Nanobody Variants Against a Bacterial Nif11 Family Protein

The starting design is a 125-residue nanobody whose three CDR loops rest against a largely helical face of its target, a bacterial Nif11 family protein. All structures and binding effects here are computational predictions, not measurements.

Target sequence: MTPDELRAIVDFLRQEVHLDDPGADGEVVVGFDAPTVDEMARAGLSLEGCRQILGASWWEEMVADIVETPEMCDPGDPPEQVLEYARDVVSEYIRKRATL

Starting design: QVQLVESGGGLVQTGGSLRLSCAASGRTDILFGYGWFRQAPGKEREFVSSISTVRDRTFYANSVKGRFTISRDNAKNTVYLQMNSLKAEDTAVYYCAAKLLPFGRSSDPNEYDYWGQGTQVTVSS

Structure prediction before any mutation:
Amino acid sequence: MTPDELRAIVDFLRQEVHLDDPGADGEVVVGFDAPTVDEMARAGLSLEGCRQILGASWWEEMVADIVETPEMCDPGDPPEQVLEYARDVVSEYIRKRATL
Amino acid sequence: QVQLVESGGGLVQTGGSLRLSCAASGRTDILFGYGWFRQAPGKEREFVSSISTVRDRTFYANSVKGRFTISRDNAKNTVYLQMNSLKAEDTAVYYCAAKLLPFGRSSDPNEYDYWGQGTQVTVSS
Repeated sequence: MTPDELRAIVDFLRQEVHLDDPGADGEVVVGFDAPTVDEMARAGLSLEGCRQILGASWWEEMVADIVETPEMCDPGDPPEQVLEYARDVVSEYIRKRATL
Repeated sequence: QVQLVESGGGLVQTGGSLRLSCAASGRTDILFGYGWFRQAPGKEREFVSSISTVRDRTFYANSVKGRFTISRDNAKNTVYLQMNSLKAEDTAVYYCAAKLLPFGRSSDPNEYDYWGQGTQVTVSS
């Protein structure tokens, strides 16, 4: 997978992180709409690159754990700032794991 | 394999300052965060501060906010803990730790995968 292909896949995946409705105490909640390889390929992303990333041994753990990223933020942080942090976490997680 | 080596501990008077260093070596490129923990005799290991490699976001235990500052020098693979206005209750062995995952609470020692051997800080009156 080329660096440009990885960048495009990462850019796509970070946008699947979104704000959900706040929790009971007004906590910021994020979610992740995990796409399929076919959905990403239809968006013009490398099929082989998408299979490599979404088929990686760490993929399911990342998908399950994204909702924990607001715990790394201060309770009073604006929702948009929490969302951007979560998106940055997903981006860096994929970049660091894909270059193995 | 990541190795962490703490330095900068010692004896200091109440109200004094001390800067701890944590030199990281090995596969540091896969890390998502560093933390400082401390352990006084007979007590459980306590969270002090952490820094995420994602935008260098910092976190502090309430007992050290305003007195301690965590920072990172990426070029040197070194994490620092600047400790000001030291008190007797800051006396402990200070440990540097590093985590492979960007998830879970940074205050939870079980979230950290690599640990240094510790450096003694003693605050006397």

With each chain numbered sequentially, CDR1 sets Phe32 against target Glu92, Tyr93 and Lys96. CDR2 gathers around target Tyr85, with Arg55 and Arg57 forming salt bridges to target Asp88 and Asp77. In CDR3, Phe103 lies among target Met62, Asp65, Ile66, Thr69, Val89 and Tyr93.

The binder with S52L+L101I is predicted to bind more avidly than the starting design. Leu52 gives up serine's hydrogen bond to target Tyr85, and Ile101 leaves target Tyr93 to graze Glu61 and Arg97. Binder Arg55 gains packing against target Tyr85, but the contacts do not readily explain the improvement. This variant becomes the parent sequence.

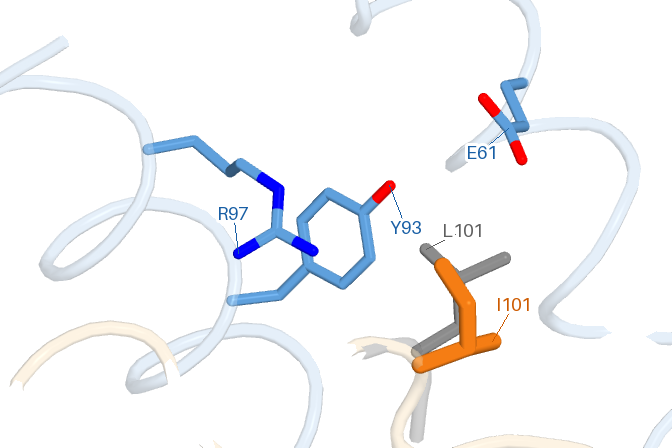
L101I beside target Glu61, Tyr93 and Arg97, with the old side chain gray, the new one orange and the target's residues blue. Each close-up shows one of several predicted models, with close polar atoms joined by dashes; the discussion ignores those that don't recur across predictions.

Once V54H+R57E is in the sequence, predicted affinity is far lower. Val54 fits against target Tyr85, Asp88, Val89 and Glu92, while Arg57 in this parent pairs with target Asp74. The variant has no reliable pose, but histidine may crowd the site and glutamate may repel the acidic loop.

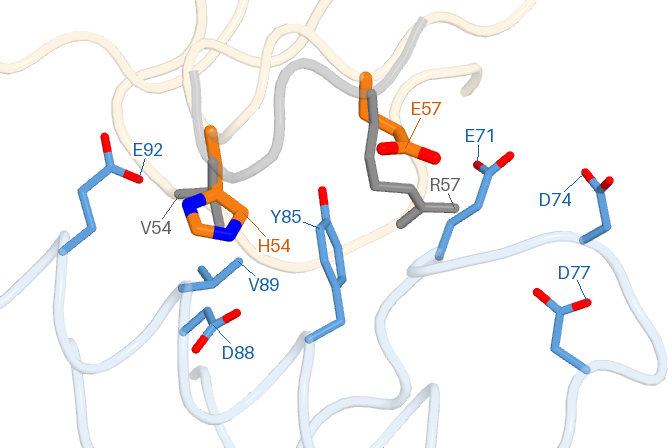
V54H+R57E with target Asp74, Tyr85, Asp88, Val89 and Glu92.

The L52F+T53Q variant shows poorer predicted binding. Gln53 turns a glancing contact with target Lys96 into a hydrogen bond, and binder Ile30 gains packing against target Leu100. However, Phe52 only brushes target Tyr85, much as leucine does, and binder Arg55 loses its packing on that ring, which may outweigh the gains.

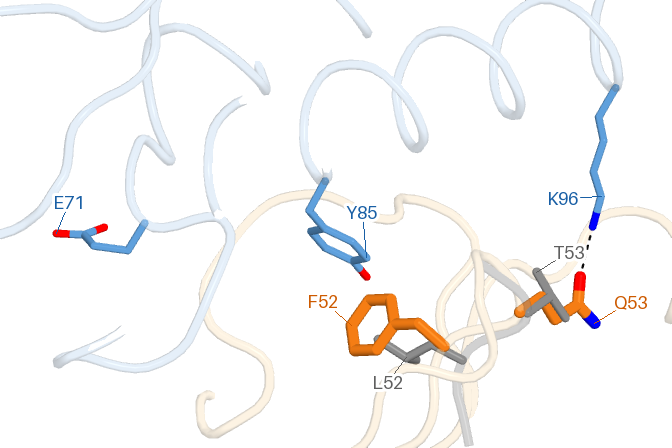
L52F+T53Q near target Glu71, Tyr85 and Lys96.

In terms of modelled binding, D29S+S106G is roughly level with the parent sequence. Ser29 loses a backbone hydrogen bond to target Lys96, Gly106 loses hydrogen bonds to target Glu71, and binder Pro102 leaves target Val89. A new hydrogen bond from binder Arg105 to the backbone of target Cys73 may compensate. Neither change is kept.

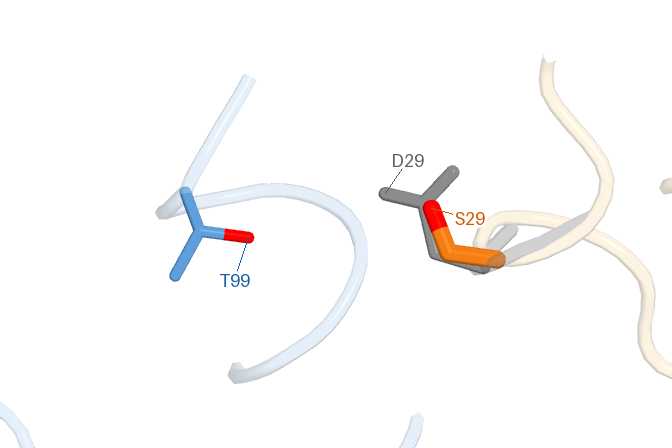
D29S shown with target Thr99.

L31F+R57S pushes predicted binding sharply downward. Leu31 only skims target Lys96, whereas Arg57 pairs with target Asp74 and lies against Tyr85. Serine is probably too short for either role, although the variant cannot be placed reliably and Phe31 may share responsibility.

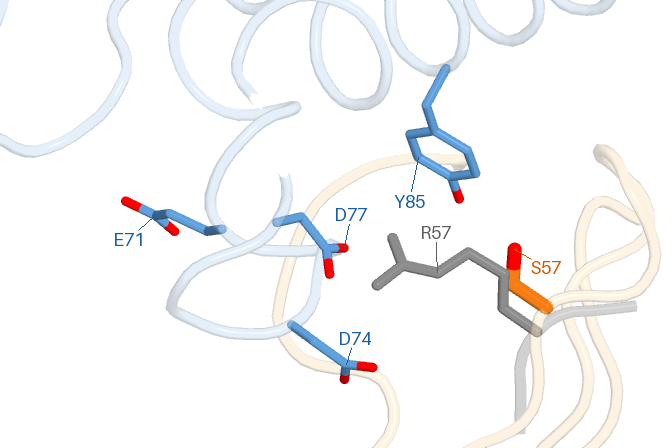
R57S with target Glu71, Asp74, Asp77 and Tyr85.

The prediction flags D29S+R55L as a possible affinity loss. No dependable pose emerges, but leucine cannot reproduce the salt bridge from Arg55 to target Asp88. That seems a likelier cost than disturbing the bond from Asp29 to target Lys96, since this parent tolerates D29S alongside S106G.

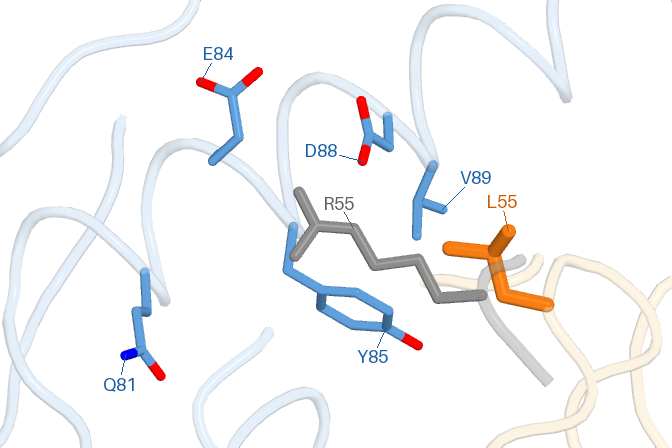
R55L near target Glu84, Tyr85, Asp88 and Val89.

The binder with F32L+L100M is expected to bind far less avidly than the parent sequence. Leucine may cover target Glu92, Tyr93 and Lys96 less fully than the Phe32 ring does. Binder Leu100 forms a backbone hydrogen bond to target Arg97, whose fate is unknown because the variant's placement is uncertain.

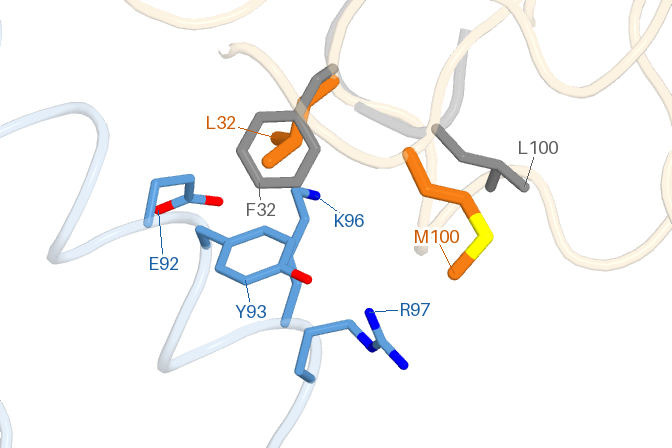
F32L+L100M with target Glu92, Tyr93, Lys96 and Arg97.

With L52F+T53L in the sequence, computed affinity is lower. Phe52 exchanges leucine's faint contacts for packing against target Met72, while Leu53 loses threonine's light touch on target Lys96. Both Phe52 variants fare worse, suggesting that the ring fits poorly, although each also changes binder Thr53.

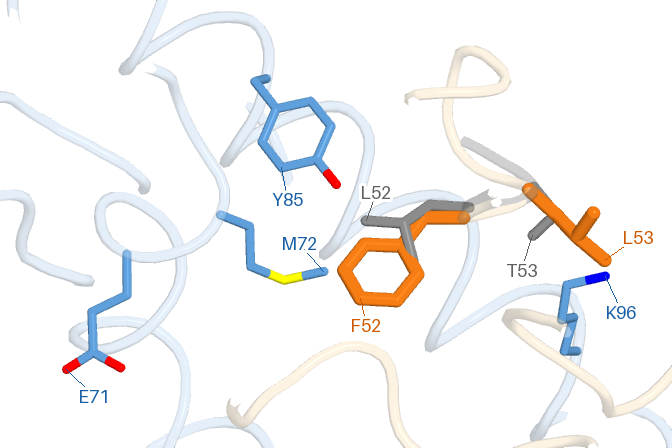
L52F+T53L beside target Glu71, Met72, Tyr85 and Lys96.

The R57Y+K99L variant shows far better predicted binding and becomes the parent sequence. Tyr57 gives up the salt bridge to target Asp74, packs against Tyr85 and Asp88, and hydrogen-bonds to the latter. The pose shifts: binder Leu52 and Phe59 replace Val54 and Arg55 against target Tyr85, binder Phe103 reaches target Val90, and binder Leu100 loses its bond to target Arg97. Tyrosine plausibly suits this helix by offering both a ring and a hydroxyl donor. Binder position 99 makes no steady contact before or after, but could contribute indirectly.

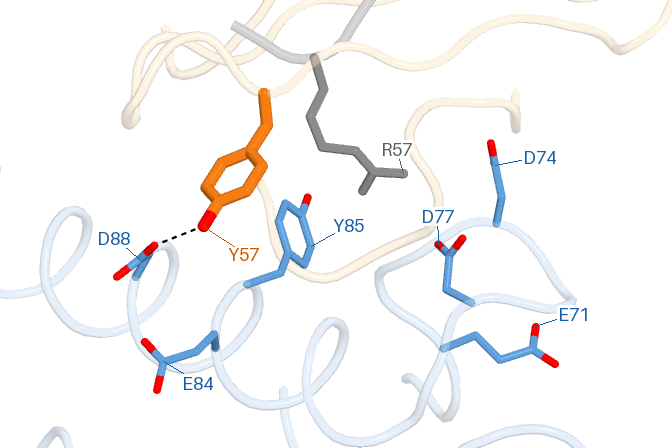
R57Y with target Asp74, Asp77, Tyr85 and Asp88.

In terms of predicted binding, D29S+S106G is a large step backward from this new parent sequence. Asp29 bonds through the backbone to target Lys96, Ser106 now has no stable contact, and the variant finds no convincing pose. The contacts do not explain why a previously neutral pair becomes so costly.

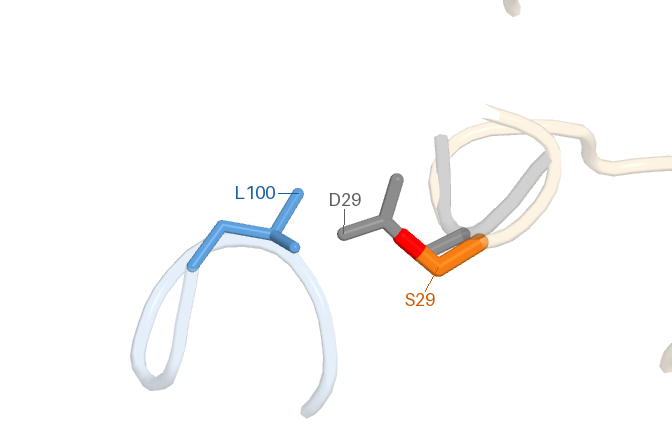
D29S overlaid on the parent pose, with target Leu100.

R55Y+F59S drives modelled binding steeply downward. Tyrosine lacks the charge that pairs Arg55 with target Asp88, and serine lacks the ring that Phe59 lays against target Tyr85. Either loss could explain why no trustworthy pose remains.

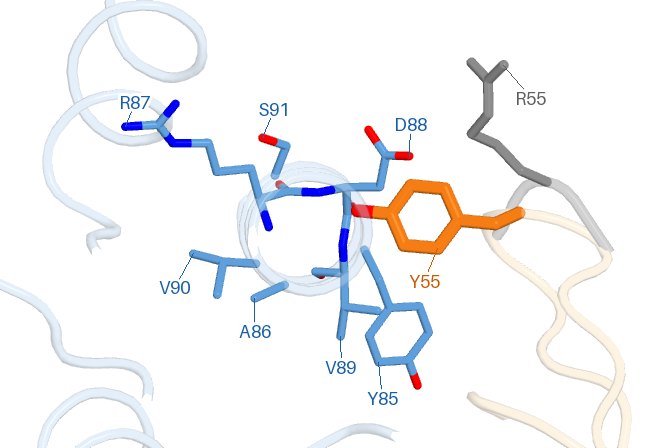
R55Y overlaid on the parent pose, with target Tyr85 through Ser91.

D29V+R105F is flagged for a possible large loss of predicted affinity. Phenylalanine cannot keep the salt bridge from Arg105 to target Glu71, and branched Val29 might disturb the backbone bond to target Lys96. Without a reliable pose, both remain inferences.

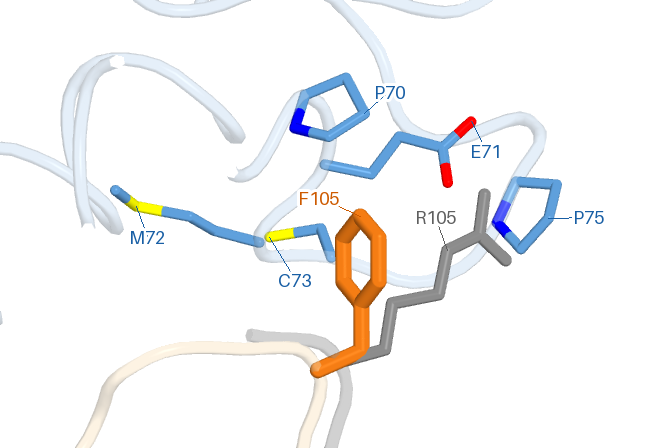
R105F overlaid on the parent pose, near target Glu71, Met72 and Cys73.

The binder with L52S+Y57K is predicted to bind far less avidly than the parent sequence. Ser52 trades packing for a hydrogen bond to target Tyr85. Lys57 stays against that ring but leaves target Asp88 for Cys73 and a salt bridge with Asp77. Binder Phe59 and Phe103 lose target Tyr85 and Val90, respectively. The contacts resemble the starting arrangement, suggesting that these polar bonds substitute poorly for the packing.

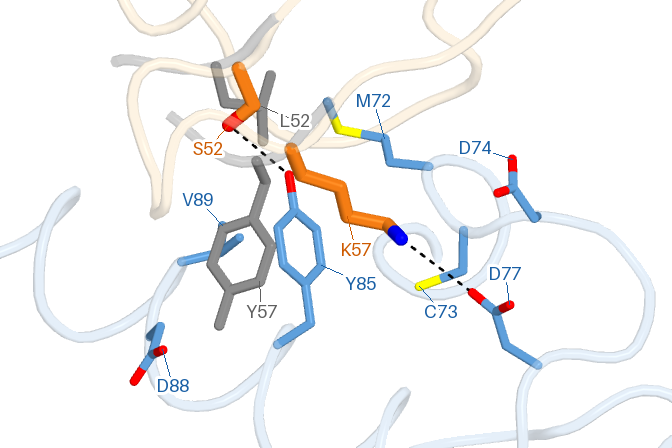
L52S+Y57K with target Cys73, Asp77, Tyr85 and Asp88.

Once D29S+Y57K is present, expected affinity is far lower. Lys57 again leaves target Asp88, this time pairing with Asp74, and Ser29 loses the backbone bond to target Lys96. Binder Leu52 and Phe59 come off target Tyr85, and binder Phe103 off target Val90. Both lysine variants point toward Tyr57 supporting the shifted pose, though neither isolates it.

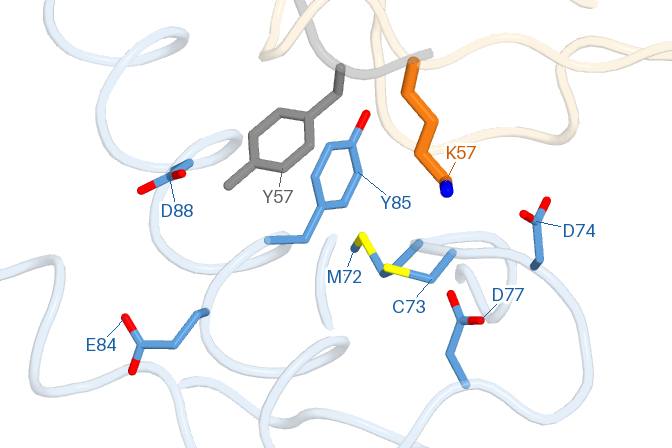
Y57K near target Cys73, Asp74, Tyr85 and Asp88.

The F32W+F59H variant shows much poorer computed binding. Tryptophan may be too bulky for the Phe32 site against target Glu92, Tyr93 and Lys96, while the more polar His59 may pack less well against target Tyr85. The pose is too uncertain to tell.

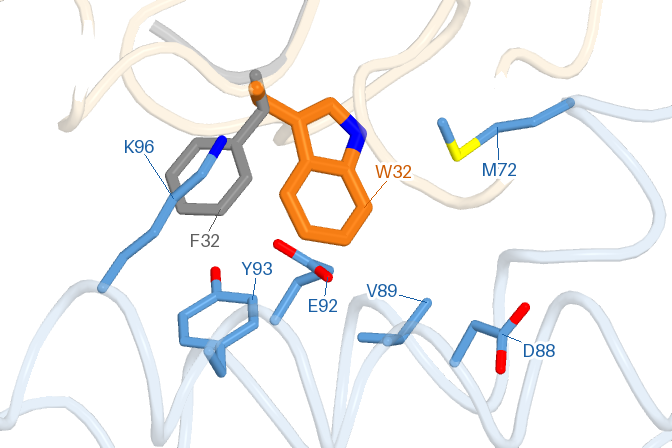
F32W beside target Glu92, Tyr93 and Lys96.

For predicted binding, I101V+R105E is a major step backward. Valine shortens a side chain that in this parent rests against target Tyr93, and Glu105 puts a like charge where arginine pairs with target Glu71. Repulsion is plausible, though no dependable structure shows it.

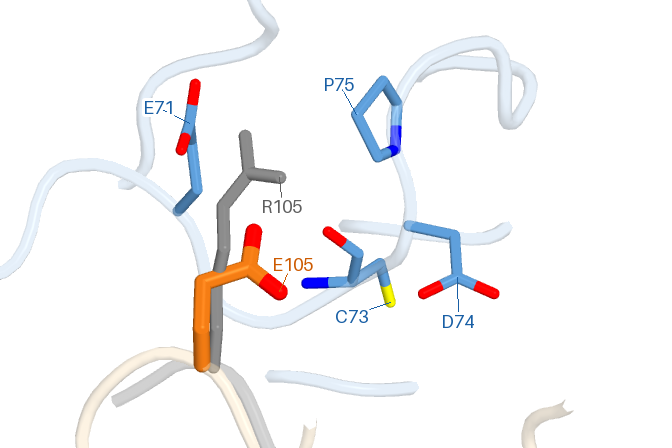
R105E overlaid on the parent pose, with target Glu71, Cys73, Asp74 and Pro75.

V54K+F59N pushes predicted binding far downward. Lysine might seem suited to target Asp88 and Glu92, but compact Val54 also packs against nonpolar target Val89, and Asn59 removes a ring from beside target Tyr85. The variant cannot be placed with confidence, perhaps because hydrophobic packing suffers at both sites.

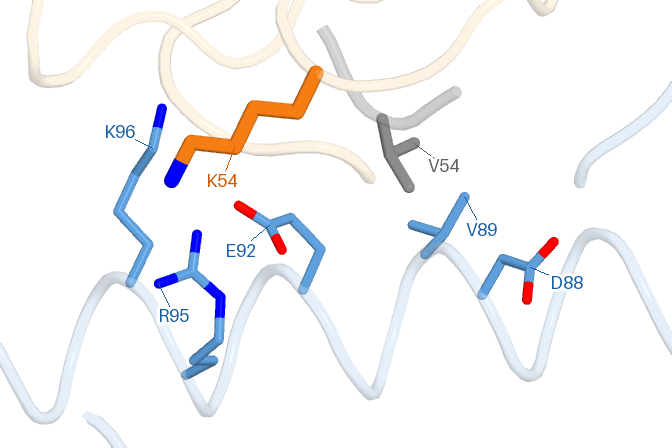
V54K with target Asp88, Val89, Glu92, Arg95 and Lys96.

The best design overall carries S52L+R57Y+K99L+L101I. It is predicted to bind far better than the starting design, with moderate confidence in its interface.

Final design: QVQLVESGGGLVQTGGSLRLSCAASGRTDILFGYGWFRQAPGKEREFVSSILTVRDYTFYANSVKGRFTISRDNAKNTVYLQMNSLKAEDTAVYYCAALLIPFGRSSDPNEYDYWGQGTQVTVSS

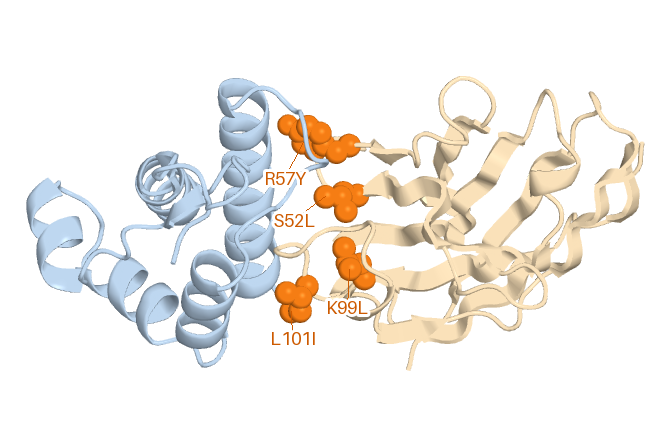
The final complex, with the target pale blue, the binder pale orange and side chains that differ from the start as orange spheres.

The predictions favor a binder that covers the target's exposed tyrosines and neighboring nonpolar surface. Binder Leu52, Tyr57 and Phe59 surround target Tyr85, with compact Val54 against target Val89. Binder Phe32, Ile101, Pro102 and Phe103 surround target Tyr93, with Phe103 reaching most widely, although it and Pro102 are never varied. The favored polar contacts run from binder Arg55 and Tyr57 to target Asp88, from binder Arg105 to target Glu71, and through the backbone from binder Asp29 and Leu31 to target Lys96.

Because every change comes paired with another, the preferences at single binder positions remain inferred. The predictions disfavor replacing either of those arginines, resizing Phe32, putting polar side chains at 54 or 59, or using phenylalanine at 52 or lysine, glutamate or serine at 57. They also favor keeping Asp29 in the final arrangement, where a pair of changes tolerated by an earlier parent no longer holds up.